User: The site on this ASCH domain-containing protein from an unclassified Sphingomonas mixes acidic side chains with small hydrophobic ones. How can an antibody cover the greasy spots without burying charges unpartnered?

Target: MKRIGLKSAYFPLVANGQKRSTIRAGAKTDLVGPAMLVAGSQSIAIAISEVVVKPYAALTEDDARLDGFASLAELIAALESFYPYLGPADPVSILHFEPMEITR

Starting Fv: VH: EVQLVQSGAEVKKPGASVKVSCKASGFGLTSSYMHWVRQRPGQGLEWIGWIDLYSRETMFDPKFQGKARITVDASISTAYLELSRLRSDDTAVYYCSRRAGKYWGQGTLVTVSS VL: AVVMTQTPLSLPVTLGQPASISCKSSQSLLRSDGSTRLNWFQQRPGQSPKRLIYLVSMRSSGVPDRFSGSGSGTDFTLKISRVEAEDLGVYYCWQYSHDPSTFGQGTKLEIK

Co-folded model of the target and the binder:
């Protein structure tokens, strides 16, 4: 199962369903499938159901809200912190995910 | 909550065109793929095509190539399926669907009769 | 195009009994990225399709655990461990590993 790092501040948003995507620099087309989001000692099983690639400059307010941010400006600030050399034409990948239901 | 709301039923004559709408609520038309699927009376699901809601690139099943067209008006969070040169065997319920089938519209009945 | 073949096309069952539906593809659905994009849908009479299973074996939220999916390559199975009255309808497999994506013909589940 793929392991995908997540800043610990975002873990509660994934757990409560407010964050249903994660955005990564580059064209990450090989990520569809089961995965584990990892924040330090915490983890959550997810399924990445769809990956969309677009230029960094093409991110929208709707993309930000799905990613768990209140605004595009907040998303961009976070992405600049993680990827300070990312230019407007560089690709980013939106990883759409759903919680894996664990049933008895 | 994400919902896909489609336009109402249509009655058309052979040779006409129809344009079915699919409006997204909640998160609007985020960057994803939208699929169009039809179901003729008493028959199974038939895939028509997809659109990349960002790039506007489309892909169709060969039998719909040149017959179907998919477009988007992002300002109103709405995608459209247009079918041309309608025949009686185009009578069907037409569905929009997103997120690999996680969300489905309620369907639009298009009736083609002479 | 990838042909998806479902068997059986009609499946009469007694309530409380198991049911199993096969879906076979004319080409492997394993992509170079390691994913297998095969979903199962249920369509009850007069309703839109509802996704039950995605990515072969992932159960959609709110779907009862009596539904399970399995398979790889070209051979896929949907199982219902104990059929209930609300399970009647038509079941479809759908592949989107390859363009054009394609559905199976459907399996009508009938309660005796």
């Amino acid at each position: 199962m793929k392991r995908i790092g997540l800043k610990s501040a975002y873990f509660p948003l994934v757990a409560n369903g407010q964050k249903r995507s994660t955005i990564r620099a580059g064209a990450k087309t090989d990520l569809v499938g089961p995965a584990m989001l990892v924040a330090g000692s915490q983890s959550i099983a997810i399924a990445i159901s769809e990956v969309v690639v677009k230029p960094y400059a093409a991110l929208t307010e709707d993309d930000a809200r799905l990613d768990g941010f209140a605004s595009l400006a907040e998303l961009i600030a976070a992405l600049e912190s993680f990827y300070p050399y990312l230019g407007p034409a560089d690709p980013v990948s939106i990883l759409h995910f759903e919680p894996m239901e664990i049933t008895r | 909550e994400v919902q896909l709301v489609q336009s109402g039923a249509e009655v058309k004559k052979p040779g006409a065109s129809v344009k079915v709408s699919c409006k997204a609520s909640g998160f609007g038309l985020t960057s994803s793929y939208m699929h169009w699927v039809r179901q003729r009376p008493g028959q199974g699901l038939e895939w028509i095509g997809w659109i990349d809601l960002y790039s506007r690139e489309t892909m169709f099943d060969p039998k719909f190539q040149g017959k179907a067209r998919i477009t988007v008006d992002a300002s109103i969070s709405t995608a459209y399926l247009e079918l041309s040169r309608l025949r009686s065997d185009d009578t069907a319920v037409y569905y929009c669907s997103r997120r690999a089938g996680k969300y489905w519209g309620q369907g639009t009945l298009v009736t083609v009769s002479s | 195009a990838v042909v998806m073949t479902q068997t059986p096309l009609s499946l009469p069952v007694t309530l409380g009994q198991p049911a199993s539906i096969s879906c076979k593809s004319s080409q492997s659905l394993l992509r170079s990225d390691g994913s297998t994009r095969l979903n199962w849908f249920q369509q009850r009479p007069g309703q839109s399709p509802k996704r039950l299973i995605y990515l072969v074996s992932m159960r959609s939220s709110g779907v009862p655990d009596r539904f399970s999916g399995s398979g790889s390559g070209t051979d896929f199975t949907l199982k219902i461990s104990r059929v209930e009255a609300e399970d009647l309808g038509v079941y479809y497999c759908w592949q989107y590993s390859h363009d054009p994506s394609t559905f199976g013909q459907g399996t009508k589940l009938e309660i005796k």

Expert: We can compare edits, though every structure and binding outcome here is computed, not measured. HC and LC mark the antibody's heavy and light chains, each numbered sequentially. The parent is the best design so far.

User: HC S31 in CDR-H1 hydrogen-bonds to target D63 and H96, and HC Y54 in CDR-H2 rests against target K54, P55 and A58. Do HC S31V and Y54H undermine what the parent does well?

Expert: Yes, predicted binding suffers badly, with no reliable pose. Valine lacks serine's hydroxyl and histidine offers a smaller ring, so either could be responsible.

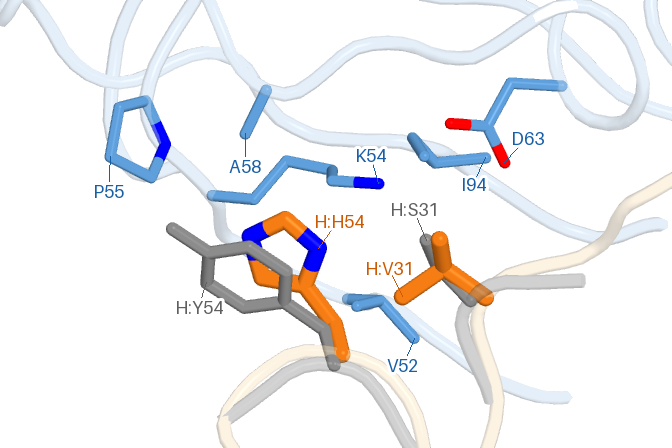
HC S31V and Y54H overlaid on the parent's pose near target K54, P55 and D63, with old side chains gray, new ones orange and target residues blue. Dashes in these pictures mark polar contacts in a single prediction; the discussion ignores those that don't recur across predictions.

User: HC G26 grazes target R65, while LC M58 in CDR-L2 covers target P34, A47 and M100. Do HC G26S and LC M58I reduce predicted affinity?

Expert: No, they raise it, and this design becomes the parent. HC S26 makes no lasting contact, and LC I58 sits on target P34 and A47. The less flexible isoleucine may suit that hydrophobic patch, though neither edit is isolated.

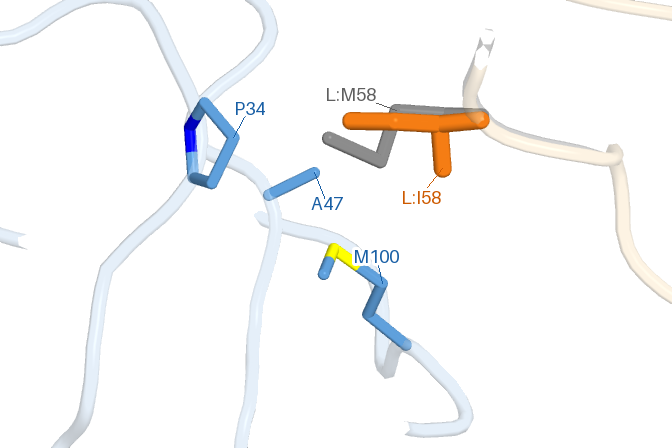
LC M58I beside target P34, A47 and M100.

User: HC F27 leans on target R65, and framework residue LC Y54 on target A47 and E98. Would HC F27I with LC Y54P improve our hit?

Expert: No, a large setback is predicted, without a dependable pose. Both aromatic rings go, and proline may distort the backbone before CDR-L2.

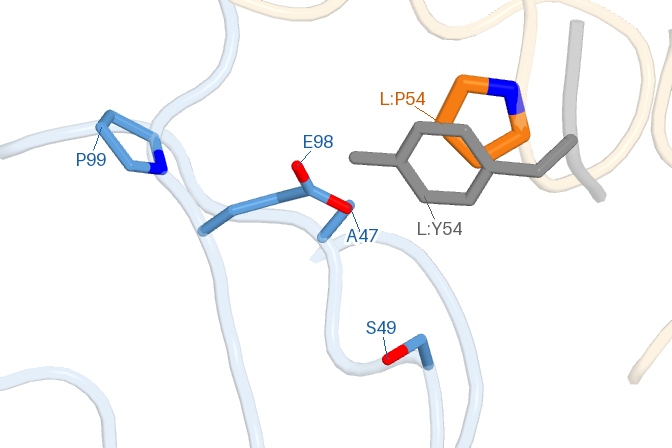
LC Y54P near target A47, S49 and E98.

User: HC R99 in CDR-H3 lies against target H96, and LC R37 in CDR-L1 brushes target V32. Which way do HC R99M and LC R37Q push binding?

Expert: Sharply downward in the prediction, which yields no trustworthy contacts. Removing two positive charges probably suits this acidic surface poorly.

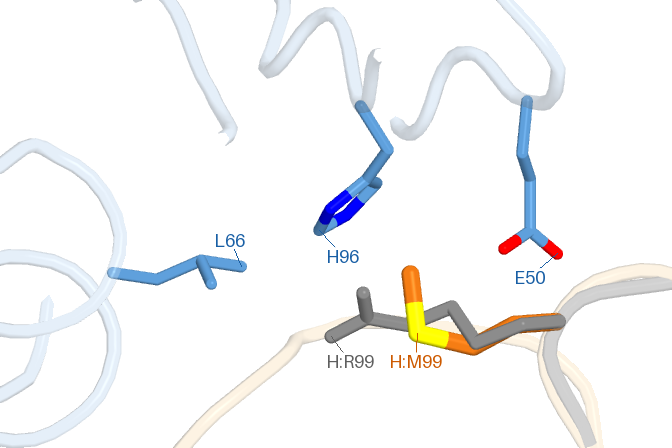
HC R99M near target E50, L66 and H96.

User: LC R37 skims target V32, and LC I58 covers target P34 and A47. Should LC R37M and I58M go into affinity maturation?

Expert: No, they seem to undermine predicted binding severely, leaving the pose uncertain. The starting design docks with LC M58, so suspicion falls more on losing the arginine.

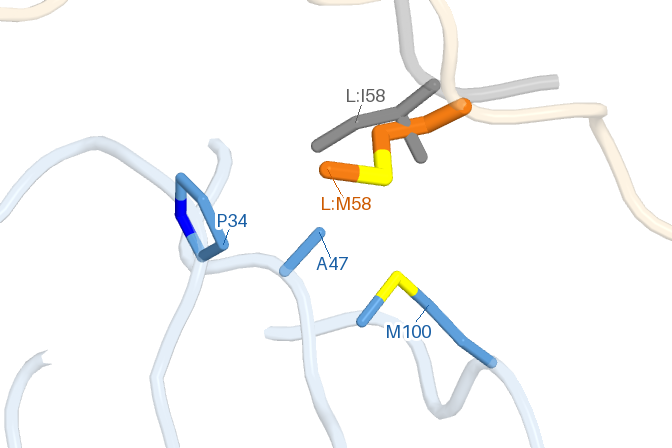
LC I58M beside target P34, A47 and M100.

User: HC S32 just reaches target E50 and V52, and LC Y54 meets target A47 and E98. Do HC S32P and LC Y54R undercut the parent's strengths?

Expert: Yes, the design is predicted to be far worse and finds no convincing placement. Proline may bend CDR-H1, and arginine may replace a flat ring poorly, even near a glutamate.

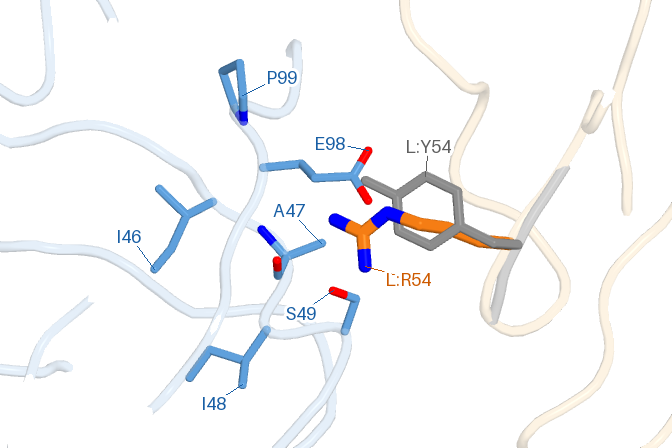
LC Y54R overlaid on the parent's pose near target A47, S49 and E98.

User: LC I58 contacts target P34 and A47, while LC Y96 in CDR-L3 grazes target S49. Do LC I58S and Y96F lower affinity?

Expert: Yes, computed affinity falls steeply, and no clear pose emerges. Serine is probably too small and polar for that patch, although the lost tyrosine hydroxyl could also matter.

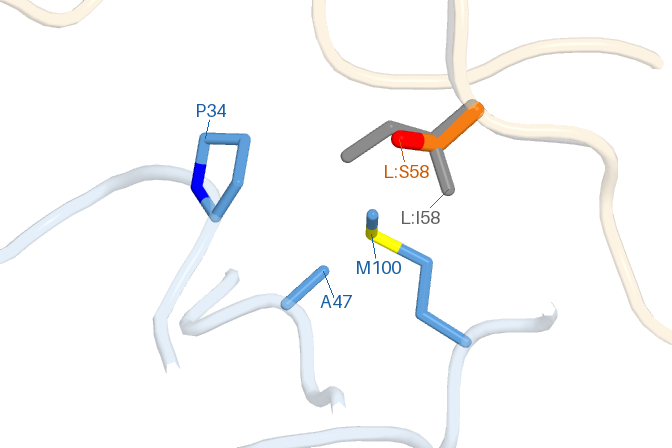
LC I58S overlaid on the parent's pose beside target P34, A47 and M100.

User: HC S31 now hydrogen-bonds to target K54, D63 and H96, and HC Y54 lies along target K54, P55 and A58. Would switching to HC S31T and Y54R be an improvement?

Expert: No, it is a major predicted setback, with the interface unresolved. Threonine keeps a hydroxyl, but its methyl may crowd the site. Arginine could also repel target K54.

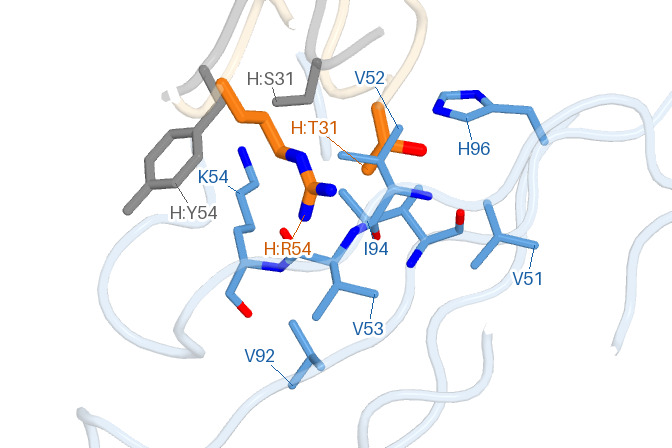
HC S31T and Y54R overlaid on the parent's pose near target V52, K54 and H96.

User: HC L29 lightly contacts target D62, and LC H98 has no regular partner on the target. In which direction do HC L29F and LC H98L move binding?

Expert: Upward, by prediction, and both carry forward. Neither new residue holds a target contact, but HC S32 gains a hydrogen bond to target E50, and HC Y33 settles against target E50 and V52. An indirect adjustment of CDR-H1 is plausible.

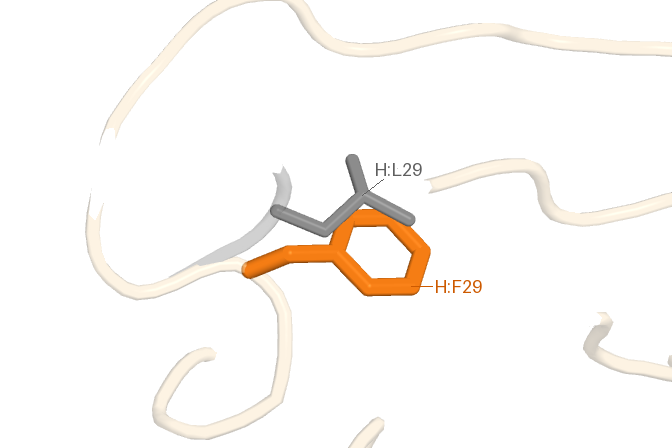
HC L29F, with no target residue close enough to draw.

User: HC S31 bonds to target K54, D63 and H96, and HC S32 to target E50. Do HC S31M and S32A belong in the maturation round?

Expert: No, modelled binding is far weaker, with no credible pose. Both hydroxyls disappear, probably dismantling much of that polar network.

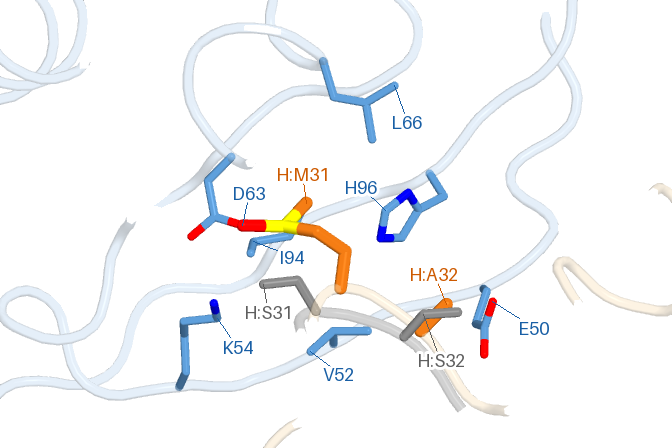
HC S31M and S32A among target E50, K54, D63 and H96.

User: HC F27 rests on target D62 and R65, and HC G28 brushes target D62 and D63. Do HC F27I and G28M erode what the parent achieves?

Expert: Yes, predicted binding is worse, although a pose survives. HC M28 presses against target D62, D63 and L66, while HC I27 only skims target R65 and L66. Covering carboxylates with a nonpolar side chain may cost more than the packing returns.

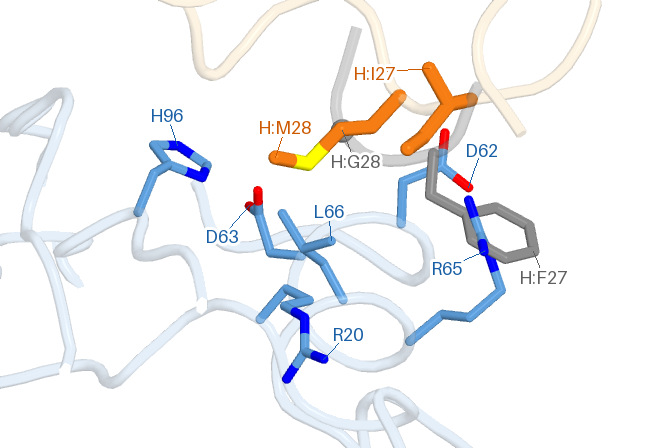
HC F27I and G28M near target D62, D63, R65 and L66.

User: HC S31 has its bonds to target K54, D63 and H96, and HC K102 in CDR-H3 forms a salt bridge with target E98. Do HC S31A and K102T reduce affinity?

Expert: Yes, expected affinity drops greatly, and the new contacts cannot be placed. Losing the hydroxyl, the charge pair or both could explain it.

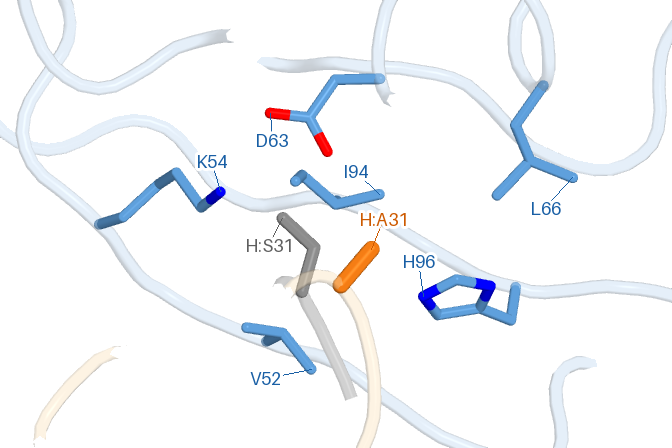
HC S31A near target K54, D63 and H96.

User: HC F27 still meets target D62 and R65, while LC D33 in CDR-L1 sits against target D30. Would a design with HC F27G and LC D33N improve on the parent?

Expert: Yes, it is a predicted improvement and the new parent. HC G27 only grazes target D62. LC N33 hydrogen-bonds to the backbone of target D30 and V32. Target D30 also gains a salt bridge from LC R31 and a hydrogen bond from LC S32, and LC S35 bonds to target V32's backbone, though some LC packing on target V32 and S49 is lost. Relieving repulsion between two aspartates is a likely contributor, but the glycine may help too.

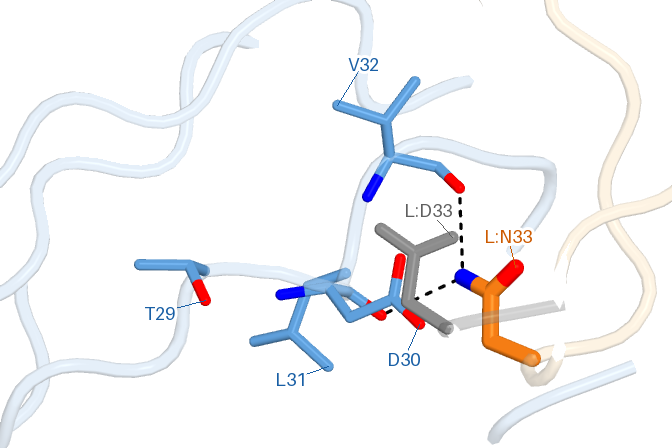
LC D33N beside target D30, L31 and V32.

User: HC G27 brushes target D62, and HC S31 keeps its bonds to target K54, D63 and H96. Where do HC G27Y and S31M send binding?

Expert: Far downward in the model, with no settled pose. Earlier parents accommodate a ring at HC position 27, which makes the serine's replacement the likelier cause.

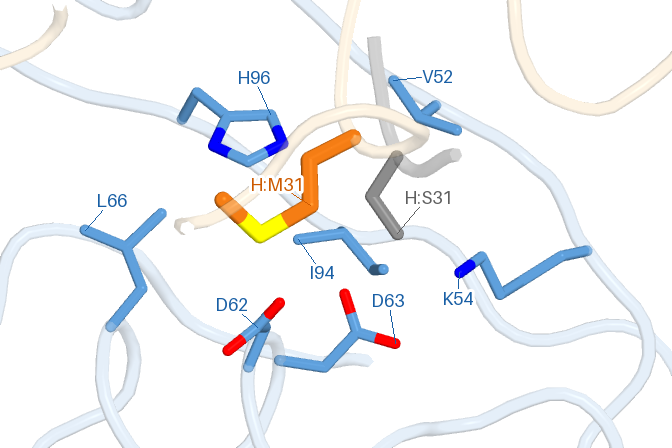
HC S31M near target K54, D63 and H96.

User: HC S26 has no persistent target contact, and LC Y54 rests on target A47. Should HC S26G and LC Y54F enter affinity maturation?

Expert: Yes, they seem to boost predicted binding, and both are kept. HC G26 also lacks a lasting contact, while LC F54 spans target A47, S49 and E98. LC I58 regains target A47, and LC S32 loses its bond to target D30. The ring may seat better without its hydroxyl, though the edits are not separated.

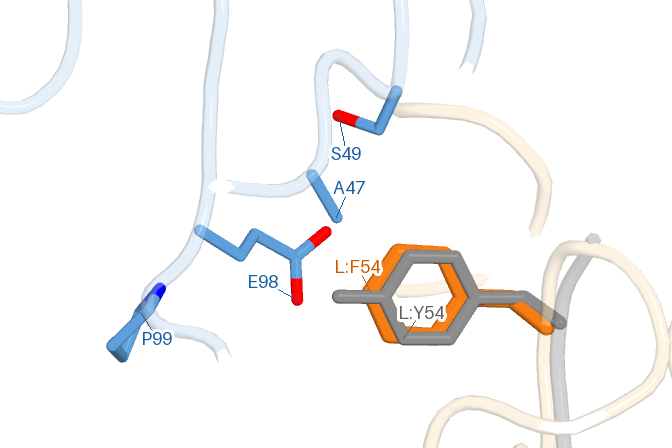
LC Y54F against target A47, S49 and E98.

User: Which design is best overall, and what does this target want?

Expert: That last design, which is predicted to bind far better than the start. It carries HC F27G and L29F with LC D33N, Y54F, M58I and H98L.

Final Fv: VH: EVQLVQSGAEVKKPGASVKVSCKASGGGFTSSYMHWVRQRPGQGLEWIGWIDLYSRETMFDPKFQGKARITVDASISTAYLELSRLRSDDTAVYYCSRRAGKYWGQGTLVTVSS VL: AVVMTQTPLSLPVTLGQPASISCKSSQSLLRSNGSTRLNWFQQRPGQSPKRLIFLVSIRSSGVPDRFSGSGSGTDFTLKISRVEAEDLGVYYCWQYSLDPSTFGQGTKLEIK

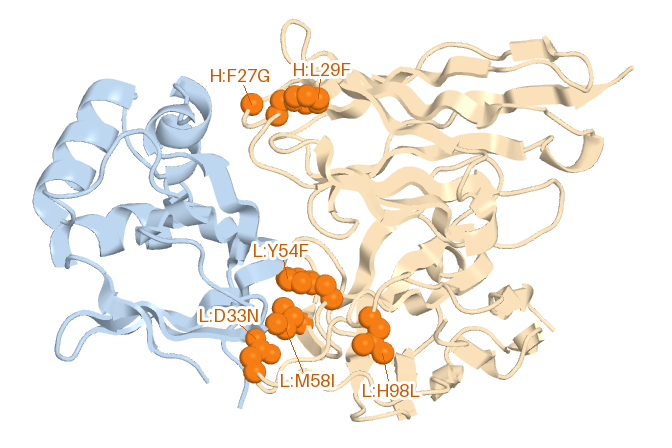
The final complex, with the target pale blue, the binder pale orange and side chains that differ from the start as orange spheres.

The predictions favor small hydroxyl side chains in CDR-H1, with HC S31 bonding to target K54 and D63, and HC S32 to target E50. They favor positive partners for the target's acids: HC R99 at E50, LC R31 and R37 at D30, LC R51 and HC K102 at E98, and LC R59 at E101. Beside target D30, they prefer neutral, hydrogen-bonding LC N33.

For packing, they favor rings at HC Y33 over target V52, HC Y54 over target P55 and LC F54 over target A47, with hydrophobic LC I58 alongside.

They disfavor replacing HC S31, stripping interface cations, putting proline at contact positions, making LC position 58 small and polar, or laying nonpolar bulk over target D62 and D63. Because every edit comes paired with another, each single-position preference remains an inference.